Revising a minibinder against a DUF5615 domain-containing protein

The target was a DUF5615 domain-containing protein from Bacteroidota, or possibly one domain of it: MKFLCDVHISYKLVNRLILLGFECIHVNNILNNWNTTDNEICSFADAGGFVVITKDADFRDSFLVRNTPKKLIKINLGNISNAELMDIIETNLAAIVKLDGYDSFLVEVDKNRLSYIAK

The starting design was an 85-residue minibinder: QEKLQKLVAKILDKWKEFKDMIIILKEKDGVIEIAYQDGGKYEAIIPIKKKDGDKLKIKKIKAEGDGKSTKKFKNFIKDVLKEVN

Co-folded model of the target and the binder:
Amino acid sequence: MKFLCDVHISYKLVNRLILLGFECIHVNNILNNWNTTDNEICSFADAGGFVVITKDADFRDSFLVRNTPKKLIKINLGNISNAELMDIIETNLAAIVKLDGYDSFLVEVDKNRLSYIAK
Amino acid sequence: QEKLQKLVAKILDKWKEFKDMIIILKEKDGVIEIAYQDGGKYEAIIPIKKKDGDKLKIKKIKAEGDGKSTKKFKNFIKDVLKEVN
């Protein structure tokens, strides 16, 4: 399983996922200009089989309406520390990895709730 | 908490045999609701609550449908709970 973190996701999470043995890149590491669109991110992720990690509701809406990105983790926690976010992701990695068998999925991360949609 | 994560992992591992089905797992007030949707409508909602030394138990099912898919979904969740408990 490979991860692509959008601009609002800390490099701390990227480095943690790499230490856990996953390929993980930050969108700033693959983009050579400041003008990258959400569509370009979705196309890159789907072509490479990356799971997009984002706080941006536009990616969730795109998943639900346009079926892209194919694999998405939406963080609904606006005021969470990086340490708390990393702990939530690590605690749930076993379940998240099982989604790799699906063509598409959405995981929504809330304070006391995780939601999974898999197709 | 650890048992809940094992439950979710086992559901997602075994659920892939039922392509085009949607599971929505939501936890509220110590109860996990596992929902099966077909075509945007809930066919079943299965509340699961921690009881008796961390065992997970099915509460009264909030079924919207009355057909074979509801029974299949219930039996699937029941079997997964036996493996986790």
């Amino acid at each position: 399983m490979k991860f692509l973190c959008d601009v609002h996701i800390s490099y701390k999470l990227v480095n943690r996922l790499i230490l856990l043995g996953f390929e993980c890149i930050h969108v700033n590491n693959i983009l050579n200009n400041w003008n990258t669109t959400d569509n370009e991110i979705c196309s890159f992720a789907d072509a490479g089989g990356f799971v997009v990690i984002t706080k941006d509701a536009d990616f969730r809406d795109s998943f639900l309406v346009r079926n892209t990105p194919k694999k998405l983790i939406k963080i609904n926690l606006g005021n969470i520390s990086n340490a708390e976010l990393m702990d939530i992701i690590e605690t749930n990695l076993a379940a998240i990895v099982k989604l790799d068998g699906y063509d598409s999925f959405l995981v929504e991360v809330d304070k006391n709730r995780l939601s999974y949609i898999a197709k | 908490q650890e048992k809940l994560q094992k439950l979710v992992a086992k559901i997602l591992d075994k659920w892939k045999e039922f392509k085009d089905m949607i599971i929505i797992l939501k936890e509220k007030d110590g109860v996990i609701e596992i929902a099966y949707q077909d075509g945007g409508k809930y066919e079943a909602i299965i509340p699961i609550k921690k009881k008796d030394g961390d065992k997970l138990k099915i509460k009264k099912i909030k079924a919207e449908g009355d057909g074979k898919s509801t029974k299949k979904f219930k039996n699937f969740i029941k079997d997964v709970l036996k493996e986790v408990n």

The site on the target combined a helical stretch from T91 to G101, the loop residues Y102 and N112, and a strand from R113 to K119. Structures and outcomes alike were computed, not measured, with each effect judged by comparing predicted interfaces. Each trial began from the best design so far, the current lead. In what follows, replacements are always in the binder.

Trial 1 combined Q5E in the first helix, K26Y and E27M in the first strand, and I34T in the second. The starting design could not be placed reliably on the target, so the old residues had no known partners. The variant ranked lower. It too lacked a dependable placement, leaving no contacts to explain the loss.

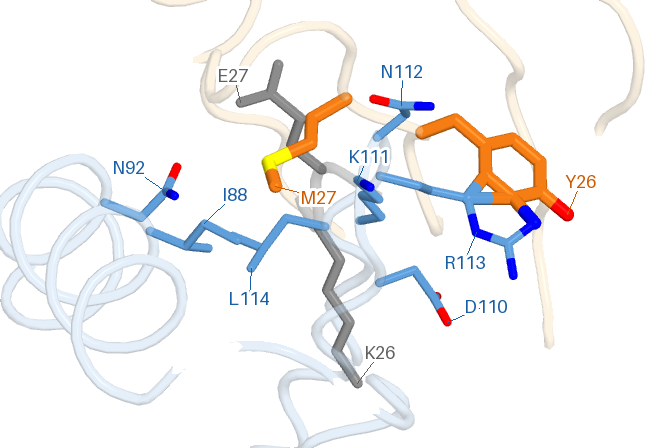
E27M and K26Y, with the old binder laid onto the new pose, old side chains gray, new ones orange, and target residues including N112, R113 and L114 blue. These views use one predicted model apiece and draw its polar contacts as dashes; some don't hold up in repeat predictions, and the text doesn't count them.

Trial 2 made L12F in the first helix, again with no established contact. It was predicted to be harmless but no help. The binding mode stayed uncertain, and the starting design remained the current lead.

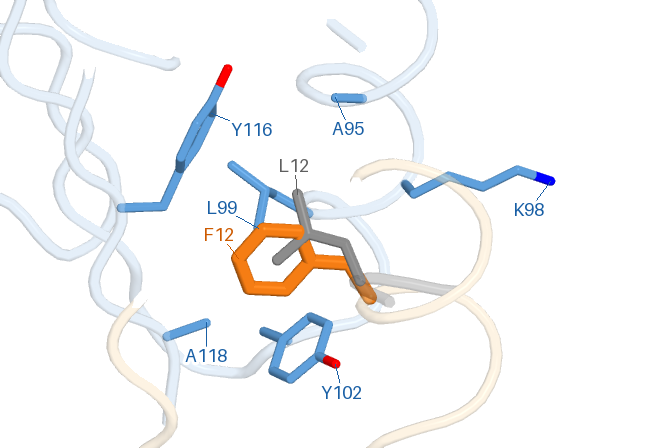
L12F with target A95, K98, L99, Y102 and Y116.

Trial 3 tried W15F in the same helix, where the tryptophan had no assignable partner. This ranked higher and became the current lead. The binder now took a definite position, with F15 against target Y102. The smaller ring may have let the helix settle while keeping an aromatic surface.

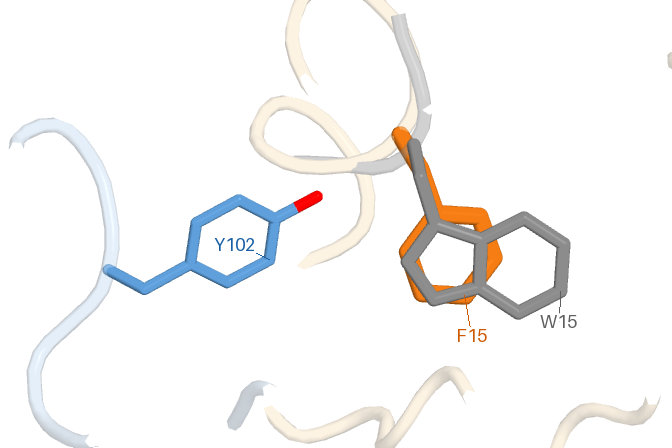
W15F beside target Y102.

Trial 4 brought together F15K and the first-strand replacements I22Y, I23W and I24Y. Binder F15 and I23 had rested against target Y102, I22 against K119 and I24 against I117, while the I23 backbone hydrogen-bonded to that of target A118. The set was predicted to be very harmful. No reliable placement survived, perhaps because the new rings crowded the strand, though the lysine could also have been responsible.

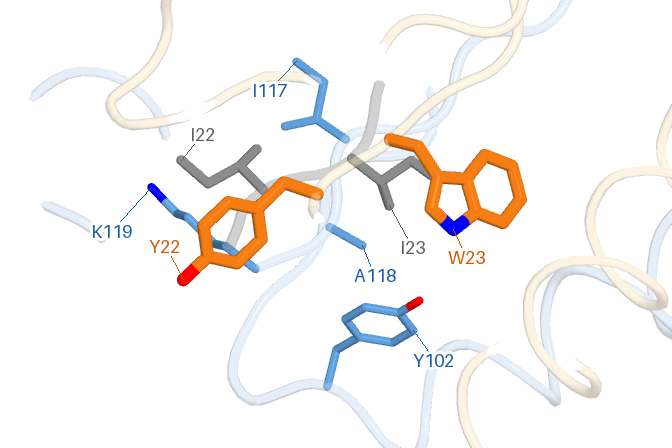
I22Y and I23W laid onto the earlier pose, with target Y102, I117, A118 and K119.

In trial 5 the replacements were A9W, D13Y, K26Q and D29L. On the binder's helix, A9 had touched target A95 and D13 had formed a salt bridge with target K98. Strand residue K26 had met target S115, and loop residue D29 had grazed target N112. The variant ranked far lower. Its position became uncertain, and added bulk or lost charges could each have contributed.

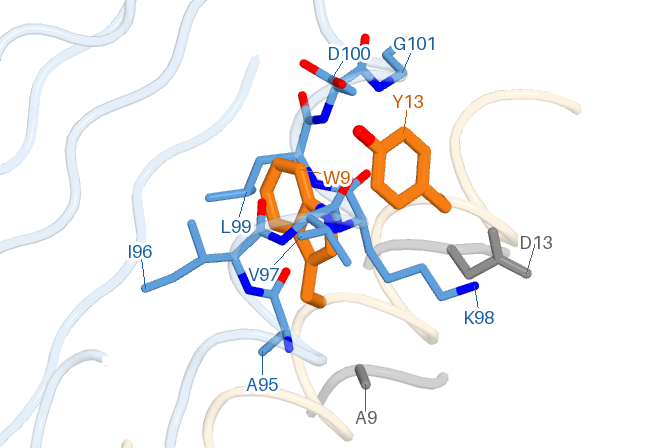
A9W and D13Y laid onto the earlier pose, with target A95 through G101.

Trial 6 made E27S, at a first-strand residue whose backbone hydrogen-bonded to that of target L114. The ranking hardly moved, and E27 stayed. Serine kept the same bond, which uses no side-chain atoms.

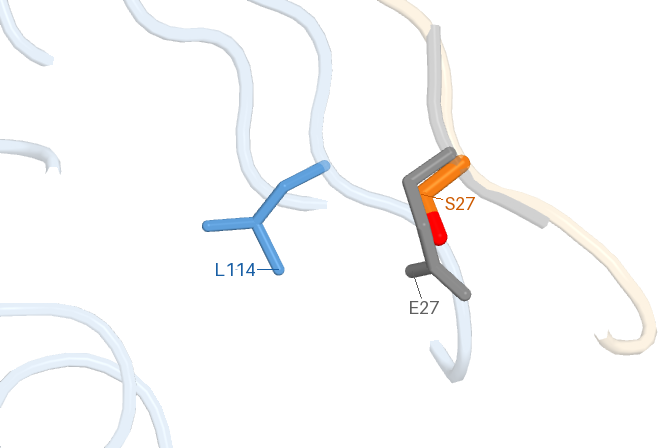
E27S beside target L114.

Trial 7 tested D29Q in the loop that brushed target N112. It was predicted to diminish binding, and the binder no longer had a clear position. So faint a contact explains little, but the aspartate may have helped shape the loop.

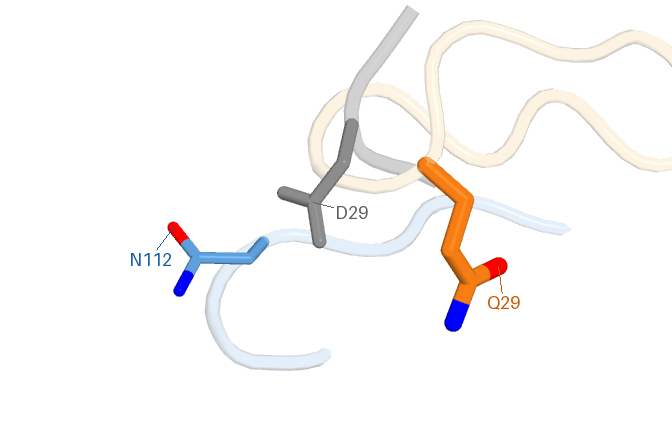
D29Q laid onto the earlier pose, with target N112.

With I22V, trial 8 shortened a first-strand side chain lying against target K119. The replacement was predicted to be helpful and joined W15F in the current lead. Valine still touched K119 and kept the branched shape that suits strands, but the contacts did not reveal why smaller was better.

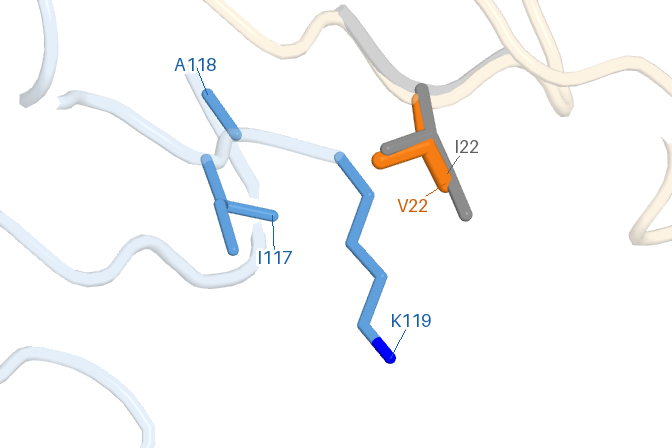
I22V with target I117, A118 and K119.

Trial 9 made E27D, at the residue paired through its backbone with target L114. This ranked far lower, with no trustworthy placement. Since serine had been tolerated, lost length alone was an unlikely cause. Aspartate holds its charge near the backbone and tends to suit strands poorly, which may have mattered in this version of the binder.

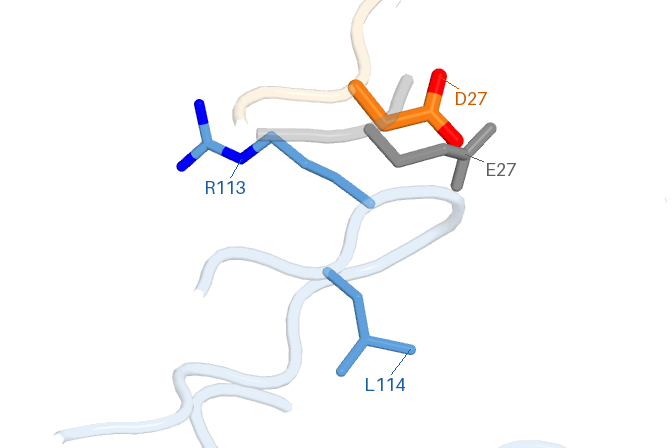
E27D laid onto the earlier pose, with target R113 and L114.

Trial 10 turned to K16L in the first helix. The lysine had lain against target G101 and Y102, with a backbone hydrogen bond to Y102. Leucine was predicted to diminish binding sharply. The complex became uncertain, suggesting that lysine's reach or charge suited the end of the target helix.

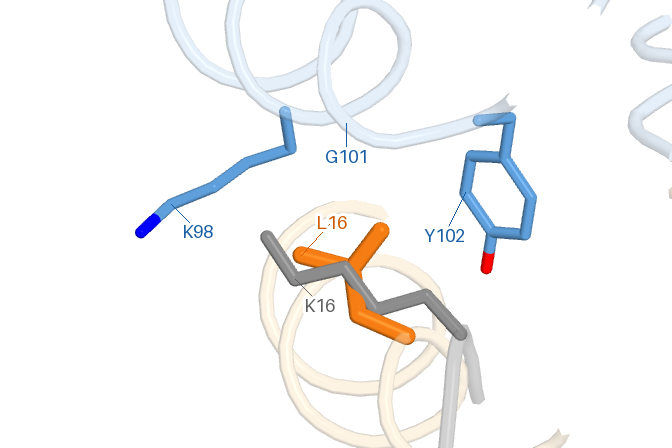
K16L with target K98, G101 and Y102.

Trial 11 tried D29L alone, at the loop's light contact with target N112. It was predicted to be very harmful and left the binder without a settled position. Both a polar and a hydrophobic substitute had now lost here, so aspartate's charge or its liking for turns probably mattered.

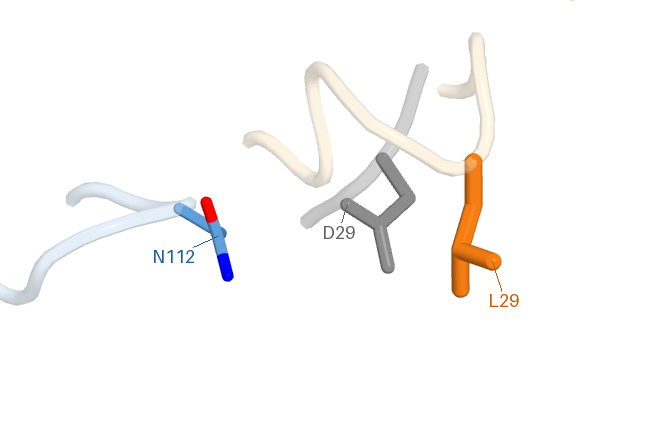
D29L beside target N112.

Trial 12 combined K10E in the first helix, M21E and L25K in the first strand, and G65D in a loop. K10 and G65 had no steady partners, M21 skimmed target A118 and K119, and L25 met target Y116 through packing and a backbone hydrogen bond. The combination ranked lower. The binder shifted, and although E21 reached target K119, F15 and I23 lost target Y102 and V22 lost target K119. Binder K25 sat near target R113, so repulsion between positive charges was a plausible cause, though not an isolated one.

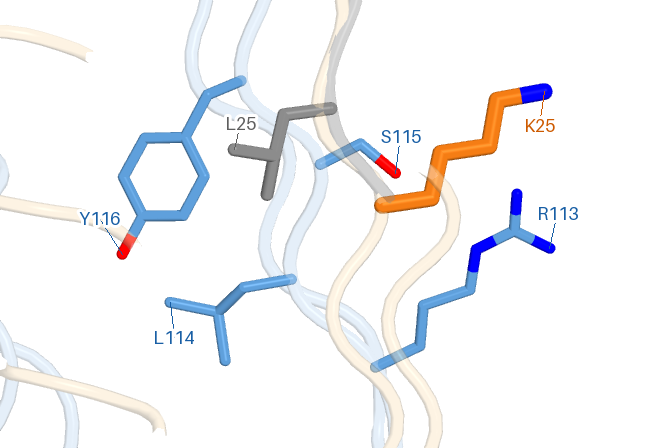
L25K with target R113, L114, S115 and Y116.

Trial 13 made Q5N, M21E, E27D and, in the second helix, K71E. Q5 had only grazed target T91 and N92, as M21 had target A118 and K119. E27 had its backbone bond to target L114, and K71 had no steady contact. Together they were predicted to boost binding, and all four entered the current lead.

Binder E21 now lay against target I117 and K119, D27 formed a salt bridge with target R113, and N5 remained peripheral. The strand pairing seemed to slide, with V22 taking the backbone bond to target A118 and I23 moving onto target I117. Binder L12 gained contact with target Y102 as F15 and I23 lost it. This rearrangement may explain why D27, damaging alone, was accommodated here.

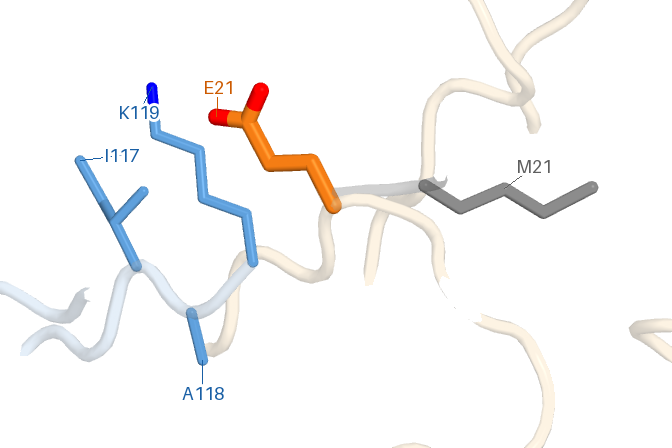
M21E with target I117, A118 and K119.

Trial 14 applied E21M, restoring methionine where glutamate touched target I117 and K119. The variant ranked far lower and could not be placed reliably. This singled out E21 as important in the current lead, probably because its negative charge complemented target K119, although it had not been enough to carry trial 12.

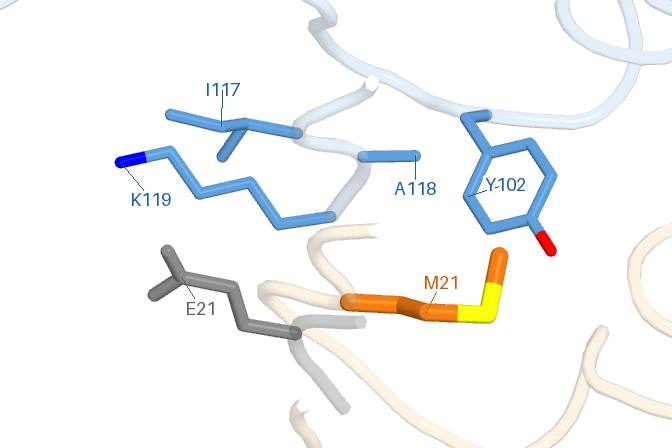
E21M laid onto the earlier pose, with target Y102, I117, A118 and K119.

Trial 15 introduced N5Y, L12Y, I23L and L25Q. N5 had brushed target T91 and N92, while L12 nestled among target A95, L99, Y102 and Y116. I23 and L25 had touched target I117 and S115, respectively. The set was predicted to diminish binding greatly, and no clear arrangement remained. Tyrosine may have overfilled the hydrophobic patch around binder position 12, but the other replacements could share the blame.

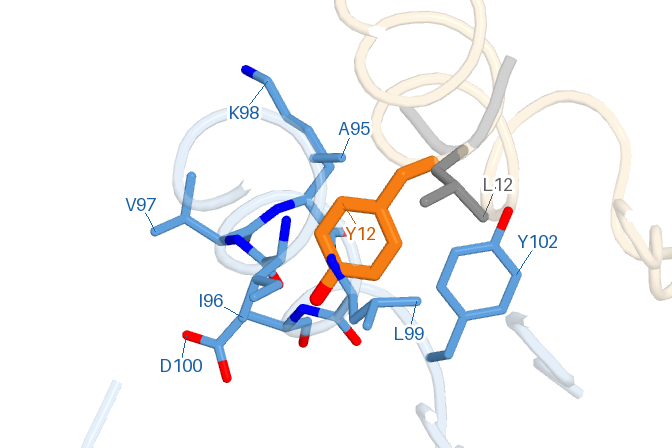
L12Y laid onto the earlier pose, with target residues including A95, L99 and Y102.

Trial 16 made E33L in the second strand, at a residue with no steady target contact. It ranked far higher and became the current lead. Leucine had no steady partner on the target either. Elsewhere, binder L12 gained contact with target K98, while the salt bridges from D13 to target K98 and D27 to target R113 disappeared, as did a backbone bond from K28 to target N112. These contacts did not explain the gain. Leucine may instead have stabilized the binder's own fold.

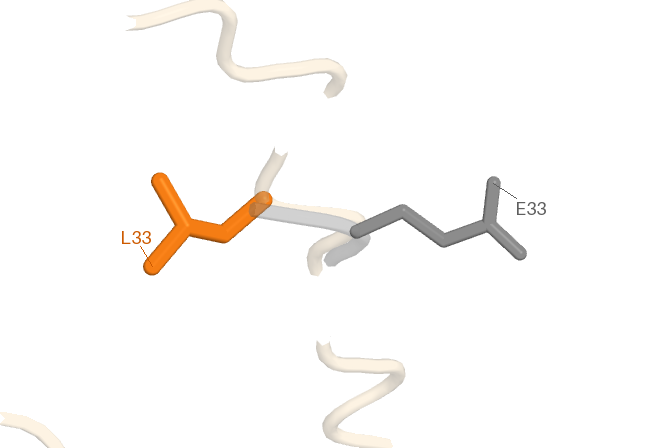
E33L with the old binder laid onto the new pose, and no target residue near enough to draw.

In trial 17, V22P altered the residue whose backbone hydrogen-bonded to target A118. It was predicted to be very harmful, and the placement became unreliable. Proline lacks a backbone amide hydrogen and restricts the chain, so it probably disrupted the strand pairing.

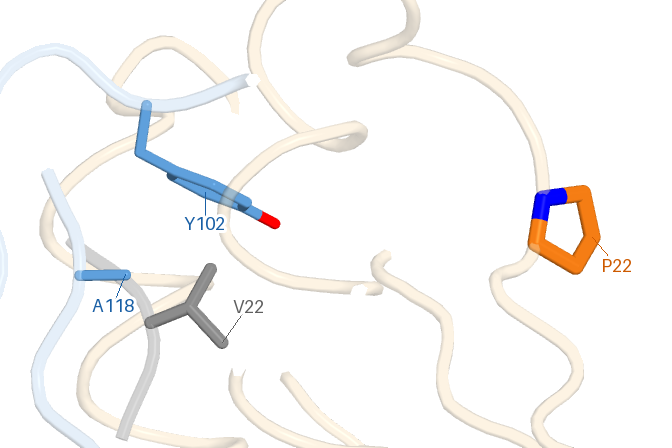
V22P laid onto the earlier pose, with target Y102 and A118.

Trial 18 tried L25Y, where the leucine rested on target S115. The replacement was predicted to be harmless, with no clear gain, and was not kept. Tyrosine retained that contact and binder K26 gained packing against target L114, suggesting there was room for a ring but little need for one.

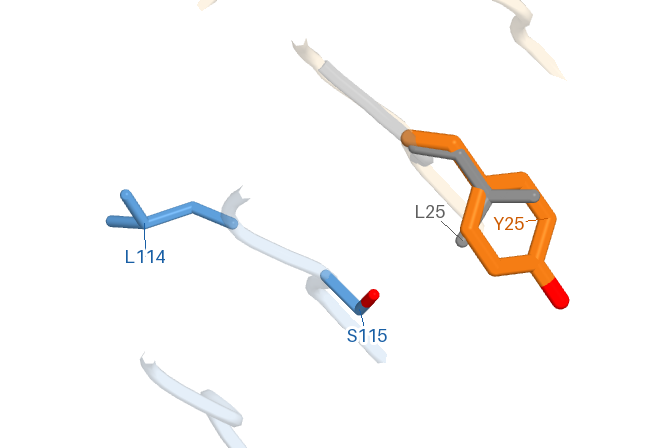
L25Y with target L114 and S115.

The best design came from trial 16 and carried Q5N, W15F, M21E, I22V, E27D, E33L and K71E. It ranked far higher than the start and had a confidently predicted interface.

Its sequence was: QEKLNKLVAKILDKFKEFKDEVIILKDKDGVILIAYQDGGKYEAIIPIKKKDGDKLKIKKIKAEGDGKSTEKFKNFIKDVLKEVN

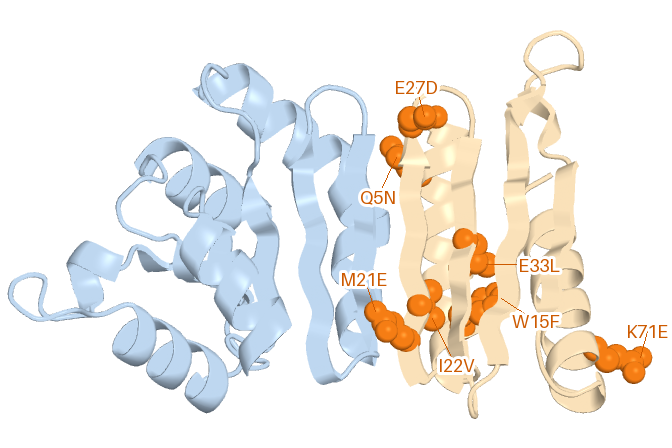
The whole final complex, with the target pale blue, the binder pale orange and side chains that differ from the start as orange spheres.

The predictions favored a binder that laid a helix against the target's helical stretch and paired a strand with its strand. On the helix, small hydrophobic V8 and A9 covered target A95, and L12 fitted among target K98, L99, Y102 and Y116. Binder D13 touched target K98, and lysine was preferred to leucine at position 16, beside target Y102. On the strand, the backbones of V22, I24 and K26 bonded to target A118, Y116 and L114, while hydrophobic I23 and L25 rested on target I117 and S115. Binder N5 and K26 added hydrogen bonds to target T91 and N92.

Around that core, the predictions favored glutamate at binder position 21, valine at 22, phenylalanine over tryptophan at 15, aspartate at 29 and leucine at 33, so residues outside the main contacts mattered too. They argued against proline at 22, and against aspartate at 27 without accompanying changes. Less certainly, because the replacements came in groups, they disfavored several bulky rings crowded into the interface and a positive charge near target R113.